Client: The target is general odorant binding protein 2 from Grapholitini moths, and the binder is an 82-residue minibinder.

The target sequence is: MALYWMVTVLLVVGGRMVDGTAEVMSLVTAHFGKALEQCREESQLSPEVLDEFHNFWREDFEVVHRELGCAIICMSNKFSLLQDDARMHHDNMHDYILSFPKGDVLSAKMVELIHNCEKQYDDISDDCSRVVKVAACFKVGATQAGIAPEVAMIEAVLEKY

The starting design is: SLEAELDRLIAKWDADIERALDTGTDEDEDAVEATFEQAIAVIEGGDDEEVKQRAVGRMLIMLLDYMEEKPRRAAERARANQ

Computed backbone of the complex, before any changes:
Amino acid sequence: MALYWMVTVLLVVGGRMVDGTAEVMSLVTAHFGKALEQCREESQLSPEVLDEFHNFWREDFEVVHRELGCAIICMSNKFSLLQDDARMHHDNMHDYILSFPKGDVLSAKMVELIHNCEKQYDDISDDCSRVVKVAACFKVGATQAGIAPEVAMIEAVLEKY
Amino acid sequence: SLEAELDRLIAKWDADIERALDTGTDEDEDAVEATFEQAIAVIEGGDDEEVKQRAVGRMLIMLLDYMEEKPRRAAERARANQ
Repeated sequence: MALYWMVTVLLVVGGRMVDGTAEVMSLVTAHFGKALEQCREESQLSPEVLDEFHNFWREDFEVVHRELGCAIICMSNKFSLLQDDARMHHDNMHDYILSFPKGDVLSAKMVELIHNCEKQYDDISDDCSRVVKVAACFKVGATQAGIAPEVAMIEAVLEKY
Repeated sequence: SLEAELDRLIAKWDADIERALDTGTDEDEDAVEATFEQAIAVIEGGDDEEVKQRAVGRMLIMLLDYMEEKPRRAAERARANQ
């Protein structure tokens, strides 16, 4: 709590959005990404998955590769974010986002976007293929809602990971 | 340049954070806040949005790590004093 004022200042100084949702999204992306290397090794995924995750938010990056979906499933399981059927666990996702400084500005928006995207692709039986389409849908929805992070910001955040 | 000045201040801020985590003293925590304020003043005085966004991103993740590490390091110091 004593450090909360510095978070607030950074969100104000960095934000296009008054409430700082894009900045919180960059923190969530970076923290989630800490599981990436472990998941790549455990699932024996190609090293290109690292680059695909790091480029996720770039406008010119097309989110299409099944292996990224497999990585996202493994990473989600490290934080207990999925139900047994590899779909979002709503309460756990909400609690995860709330654990970040000012995460309350993002939690409901992110859960709603992911849920709506999951409904669109519910007929895909292969979990990895479904998850990568949900991720692509989420990226579009977050960008349209103005909660996607600025590219320069997310690149700096991920560099530190 | 703006970028070089921010790089210098962010590196200093990183060192201030590590010292404050190590010692836990009010003096070292005040230094973290003082260097933070210097970096913010430089960001606000600059007009290169890409450099500003990079600096803010670096400082956000450093601050998140500091907030997570602070109670952990305090617990370690408390155990060492038993």

How does this design sit on the target?

Consultant: Every structure and binding effect here is computed rather than measured, reflecting how a prediction model judges the interface. The binder's second helix lays Phe36 and Ile40 along a hydrophobic stretch of target helix, from Trp5 to Val13. Its third helix covers the same stretch with Met59, Leu63 and Met67, while Leu64 reaches target Leu27 and Phe100, and Gln53, Arg54 and Ile61 meet the target's C-terminal region.

Client: What does the first trial, Arg58Phe, do?

Consultant: It is predicted to bind far worse. Binder Arg58, on the third helix, only grazes target Ala156 and Glu159, which hardly explains so large a loss. The variant cannot be placed reliably, and the starting design remains the current lead.

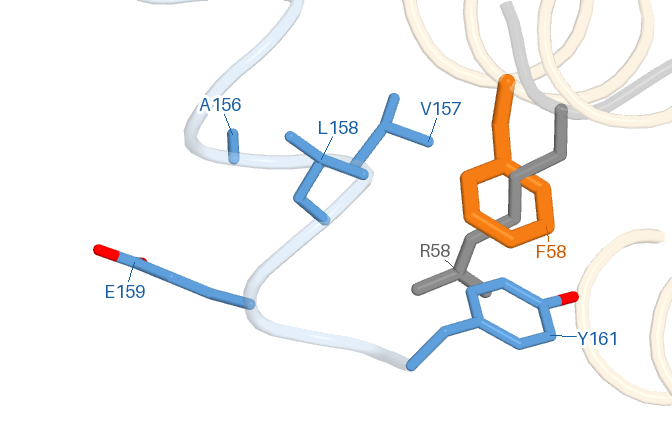
Arg58Phe is shown with the old side chain in gray, the new one in orange, and target residues including Ala156 and Glu159 in blue. The close-ups each come from a single predicted structure, whose polar contacts are dashed; the text counts only contacts that most of the models share.

Client: What about Gln53Lys with Lys70Tyr?

Consultant: Together they are predicted to improve binding greatly, and both enter the current lead. Binder Gln53 hydrogen-bonds to the backbone of target Gly14. Lysine instead forms a salt bridge with target Glu150 and lies against Met17, Val18 and Ala152, a setting that suits a long hydrocarbon stem with a positive tip. Farther along the third helix, Tyr70 rests on target Leu3, which Lys70 only brushes. Binder Glu44 also gains a salt bridge to target Arg16. Neither substitution can take the credit alone.

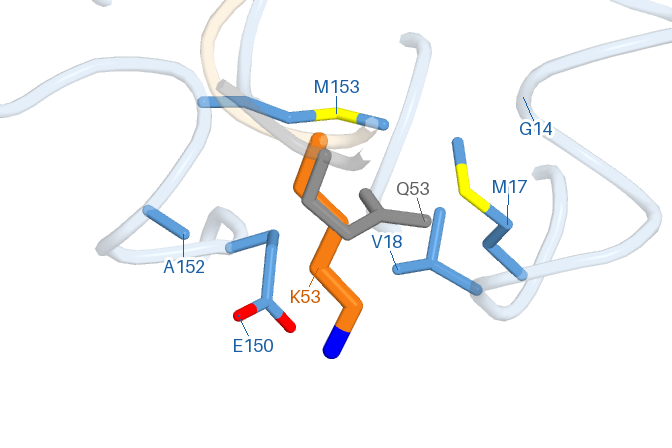
Gln53Lys is shown with target Gly14, Met17, Val18, Glu150 and Ala152.

Client: How do Lys52Val and Lys53Ala fare?

Consultant: This variant is predicted to bind much worse than the current lead. Binder position 52 gives up its contact with target Met17. Ala53 touches target Met153 but loses the lysine's packing and its bridge to Glu150. Shortening both side chains probably uncovers this patch, though their effects cannot be separated.

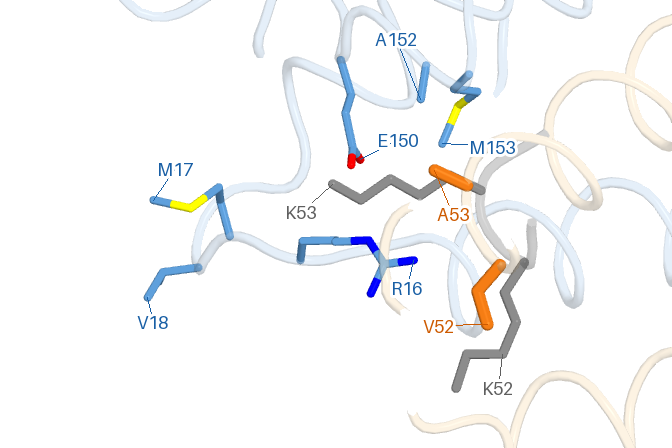
Lys52Val and Lys53Ala appear with target Arg16, Met17, Glu150 and Met153.

Client: And Val56Ala?

Consultant: It is predicted to impair binding severely. Binder Val56 sits against target Met17 and Met153, and the alanine variant has no dependable modelled arrangement. Alanine is probably too small to fill the space between those methionines.

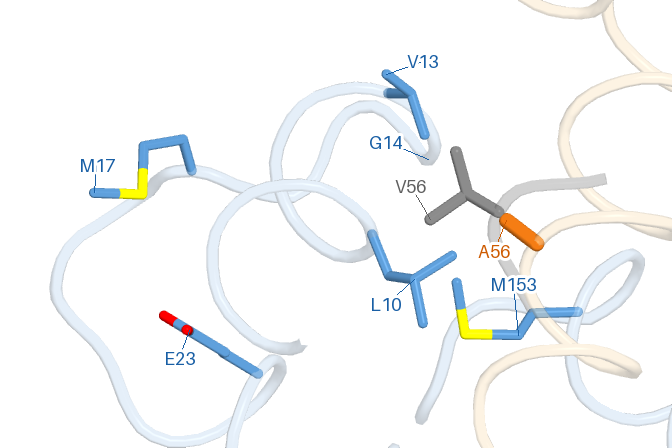
Val56Ala is drawn with target Leu10, Met17 and Met153.

Client: What happens with Ile61Asn?

Consultant: The design is predicted to bind far worse. Binder Ile61 contacts target Ala30, His31, Lys34 and Val157, spanning separate helices. The variant's position is uncertain, but a polar amide plausibly makes a poor replacement for that nonpolar packing.

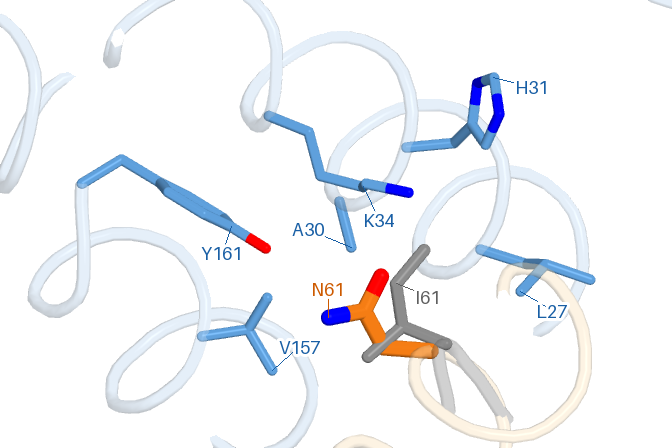
Ile61Asn, laid onto the earlier design's pose, is shown with target Ala30, His31, Lys34 and Val157.

Client: What of Gly57Pro with Ile61Arg?

Consultant: The pair is predicted to impair binding heavily, and no trustworthy placement emerges. Binder Gly57 lies just within reach of target Met153 and Val157. Proline there could distort the third helix, while arginine brings a long, charged side chain into the isoleucine's site. Either could be responsible.

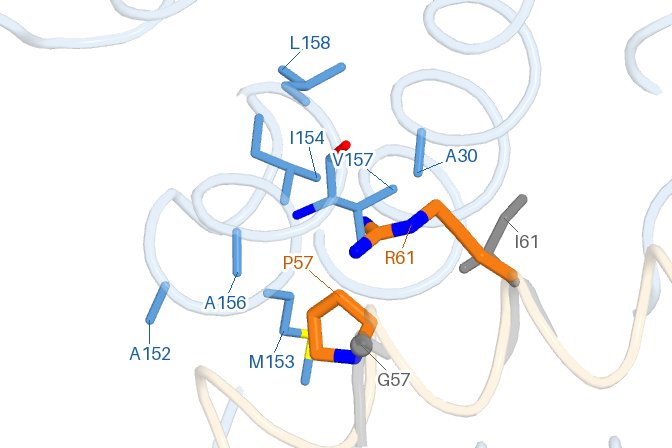
Gly57Pro and Ile61Arg, laid onto the earlier design's pose, appear with target Ala30, Met153 and Val157.

Client: How does Val56Tyr do?

Consultant: It is predicted to bind much worse. The tyrosine keeps target Met17 and Met153 and adds hydrogen bonds to Glu23 and the backbone of Leu10. However, binder Lys53 loses target Val18 and Ala152, so the ring may be displacing its neighbor. Taken with the alanine result, this suggests that position 56 needs a close match in size.

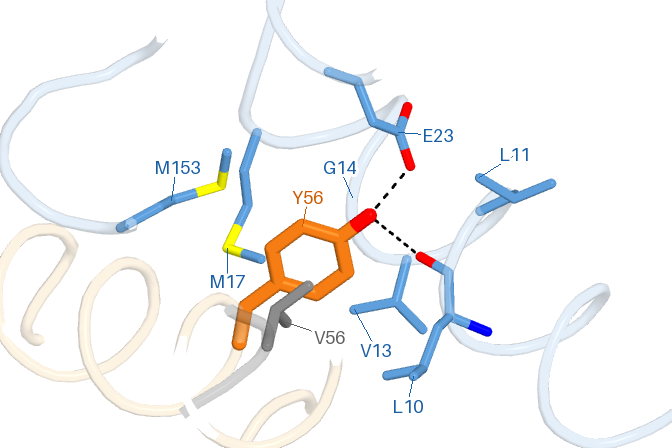
Val56Tyr is shown with target Leu10, Met17, Glu23 and Met153.

Client: And Leu60Thr?

Consultant: This substitution is predicted to impair binding sharply. Binder Leu60 lies against target Leu10 and Leu11, whereas threonine touches Pro101 instead, and contacts shift elsewhere too. A shorter, more polar side chain seems ill suited to that greasy surface.

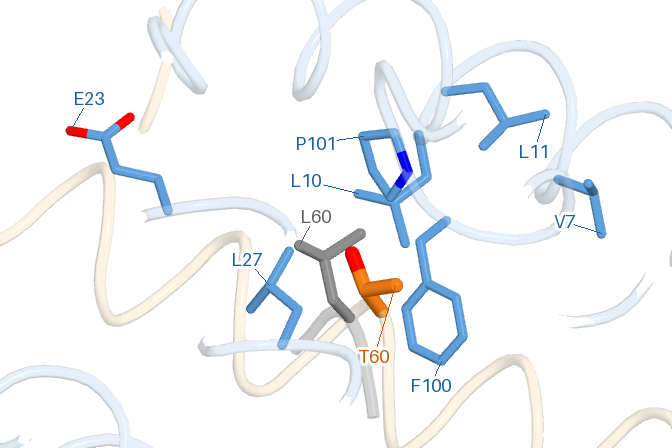
Leu60Thr appears with target Leu10, Leu11 and Pro101.

Client: What does Ile61Arg do alongside Ala74Arg?

Consultant: That design is predicted to bind far worse. Binder Arg61 hydrogen-bonds to the backbone of target Val157 but abandons Ala30, His31 and Lys34. Binder position 74 makes no consistent contact either way. Suspicion therefore falls on position 61, in keeping with the asparagine result, although Ile61Arg is not isolated here.

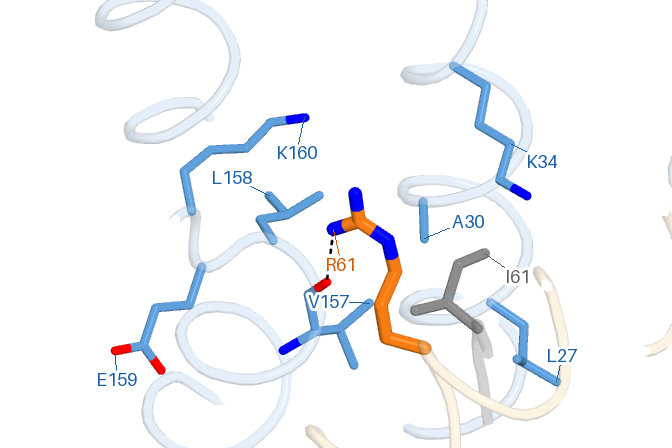
Ile61Arg is drawn with target Ala30, Lys34 and Val157.

Client: What about Phe36Glu?

Consultant: It is predicted to bind worse. From the binder's second helix, Phe36 covers target Trp5, Met6, Val9 and Leu10, and glutamate retains only Met6. Binder Ile40 also slips off target Val9 and Val13. This hydrophobic patch likely offers a charged group little to compensate for lost water.

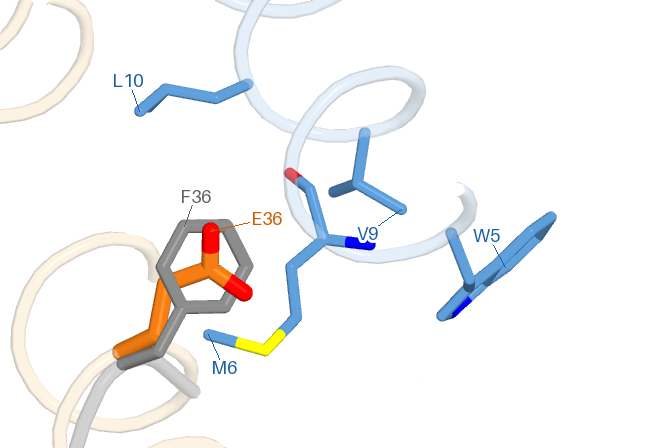
Phe36Glu is shown with target Trp5, Met6, Val9 and Leu10.

Client: How does Leu64Gln fare?

Consultant: It is predicted to bind better, and it joins Lys53 and Tyr70 in the current lead. Glutamine touches target Leu27 and Phe100 just as leucine does, while binder Ile61 gains contact with target Leu27. The site evidently accepts a polar side chain, but these small contact changes do not clearly explain the gain.

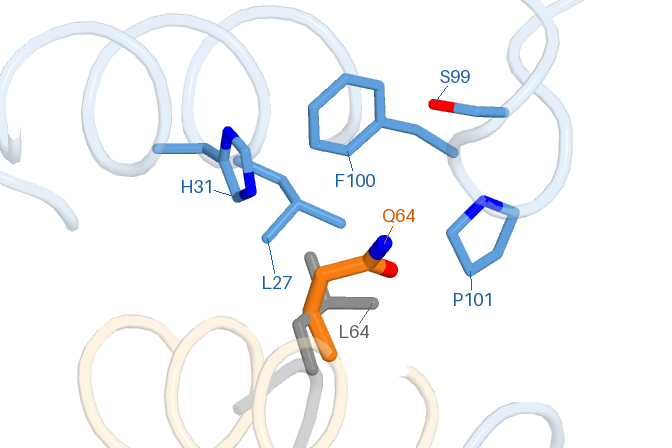
Leu64Gln appears with target Leu27, His31 and Phe100.

Client: And Phe36Leu with Leu63Phe?

Consultant: Together they are predicted to impair binding greatly. Binder Leu36 keeps target Met6 and Leu10 but loses Trp5 and Val9. Binder Phe63 adds target Leu3 to its position's contacts with Met6, Val7 and Leu10, while the bridge from binder Lys53 to target Glu150 disappears. Reduced coverage at 36 or added bulk at 63 could be the cause.

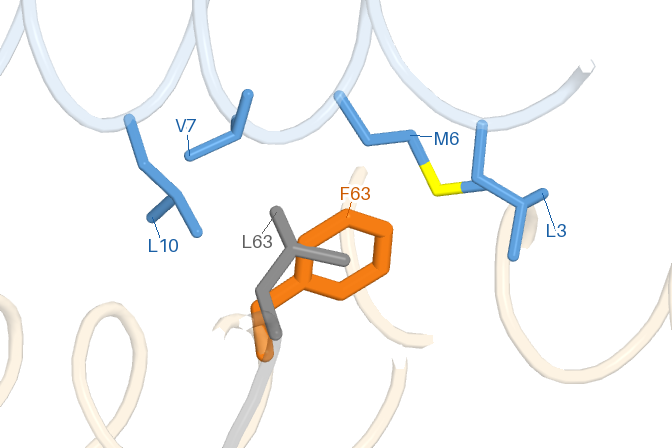
Leu63Phe is drawn with target Leu3, Met6, Val7 and Leu10.

Client: What happens with Ala39Leu and Arg58Phe?

Consultant: They are predicted to improve binding, and both are carried into the current lead. Binder Arg58 touches target Val157 in this background, whereas phenylalanine spreads across Ala156, Val157 and Lys160, whose nonpolar portions suit a ring. Position 39, on the binder's second helix, has no lasting target contact before or after.

Arg58Phe alone is predicted to impair binding severely in the starting design. Its value may therefore depend on the intervening substitutions or on Leu39, or Leu39 may supply the gain indirectly.

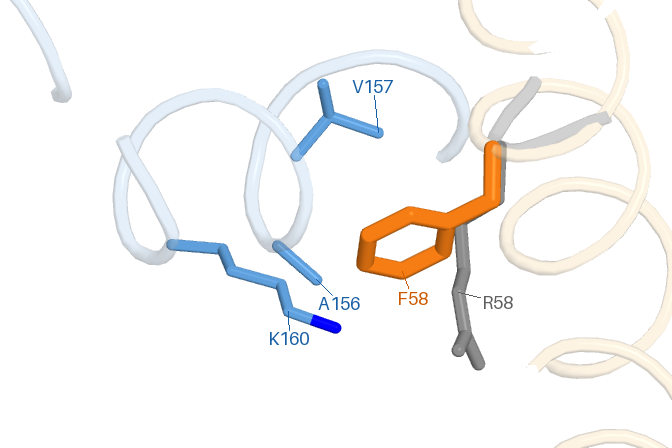
Arg58Phe is shown with target Ala156, Val157 and Lys160.

Client: What of Phe36Ile with Lys52Leu?

Consultant: The variant is predicted to bind far worse, and its placement is unresolved. It removes both the binder's ring over target Trp5 and Val9 and the lysine beside target Met17. The result fits a preference for phenylalanine at 36, but Lys52Leu may contribute.

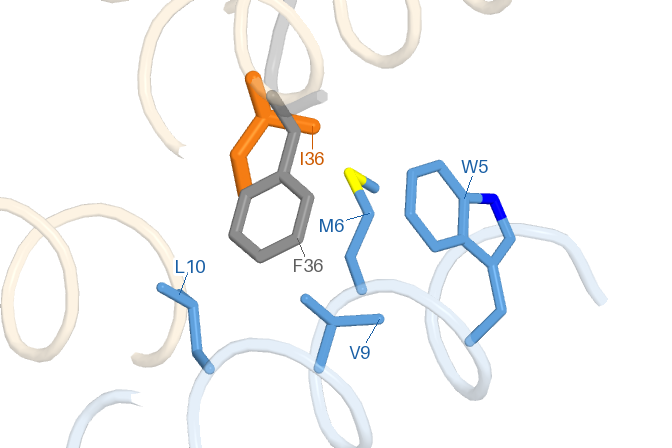
Phe36Ile appears with target Trp5, Met6, Val9 and Leu10.

Client: How do Glu49Val and Leu63Met do?

Consultant: Predicted binding is about the same, so the current lead stands. Binder Val49 largely loses the glutamate's contact with target Met17, while binder Met63 keeps target Met6 and Val7 and adds Leu3. Both substitutions may be tolerated, or their effects may cancel.

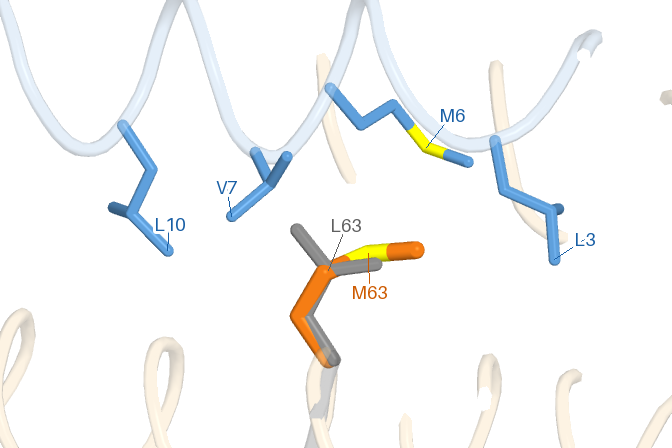
Leu63Met is drawn with target Leu3, Met6 and Val7.

Client: And Lys53His?

Consultant: It is predicted to impair binding severely, leaving no reliable model of the complex. Histidine is shorter than lysine and mostly uncharged at neutral pH, so it probably cannot both lie along target Met17 and Val18 and pair with Glu150. This single substitution shows that the current lead depends on Lys53.

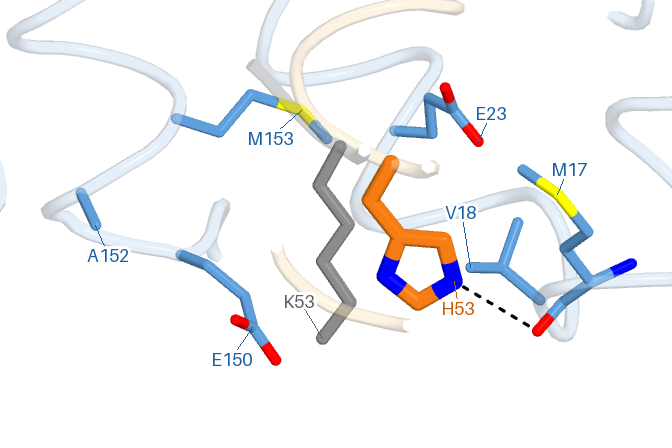
Lys53His is shown with target Met17, Val18, Glu150 and Ala152.

Client: What about Glu49Arg with Leu60Phe?

Consultant: That design is predicted to bind much worse. In the current lead, binder Glu49 touches target Met17, and binder Leu60 fits among target Leu10, Glu23 and Leu27. A ring might crowd that site, or the charge reversal at 49 might interfere, but the variant's geometry is too uncertain to say.

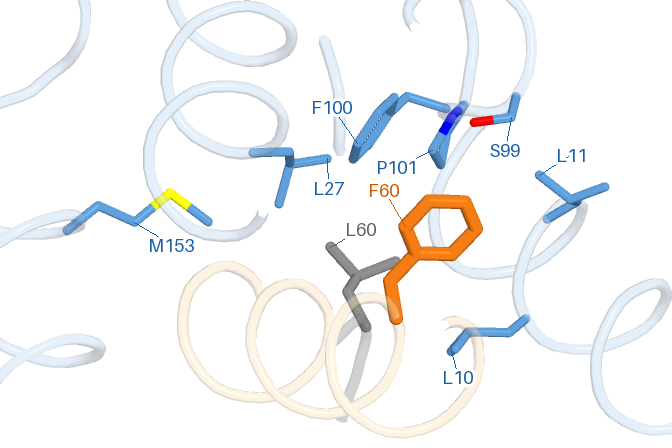
Leu60Phe appears with target Leu10, Leu11, Leu27 and Phe100.

Client: Which design comes out best overall?

Consultant: It is the one carrying Ala39Leu, Gln53Lys, Arg58Phe, Leu64Gln and Lys70Tyr. It is predicted to bind far better than the start, and its interface is modelled with confidence.

Its sequence is: SLEAELDRLIAKWDADIERALDTGTDEDEDAVEATFEQLIAVIEGGDDEEVKKRAVGFMLIMLQDYMEEYPRRAAERARANQ

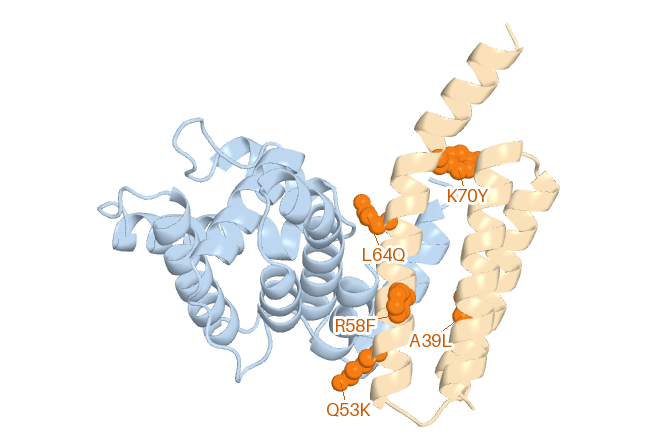
The whole final complex shows the target in pale blue and the binder in pale orange, with side chains that differ from the start as orange spheres.

Client: What does this target want from a binder?

Consultant: The predictions favor broad hydrophobic cover of the target's N-terminal helix, with the binder's aromatic Phe36 supported by Ile40, Met59, Leu63 and Met67. On the binder's third helix, they favor a long, positive lysine at 53 beside target Glu150, a compact valine at 56 against the target's methionines, and aliphatic Leu60 and Ile61 reaching toward target Leu27. Polar glutamine is preferred over leucine at binder position 64. Binder Tyr70 and Phe58 extend the packing to target Leu3 and Lys160, respectively, though their gains, like that of Leu39, appear only in pairs.

The predictions disfavor shrinking or greatly enlarging binder position 56, putting polar or charged side chains at 36, 60 or 61, and giving up Lys53. They also caution against adding new contacts at the expense of the established fit around that lysine.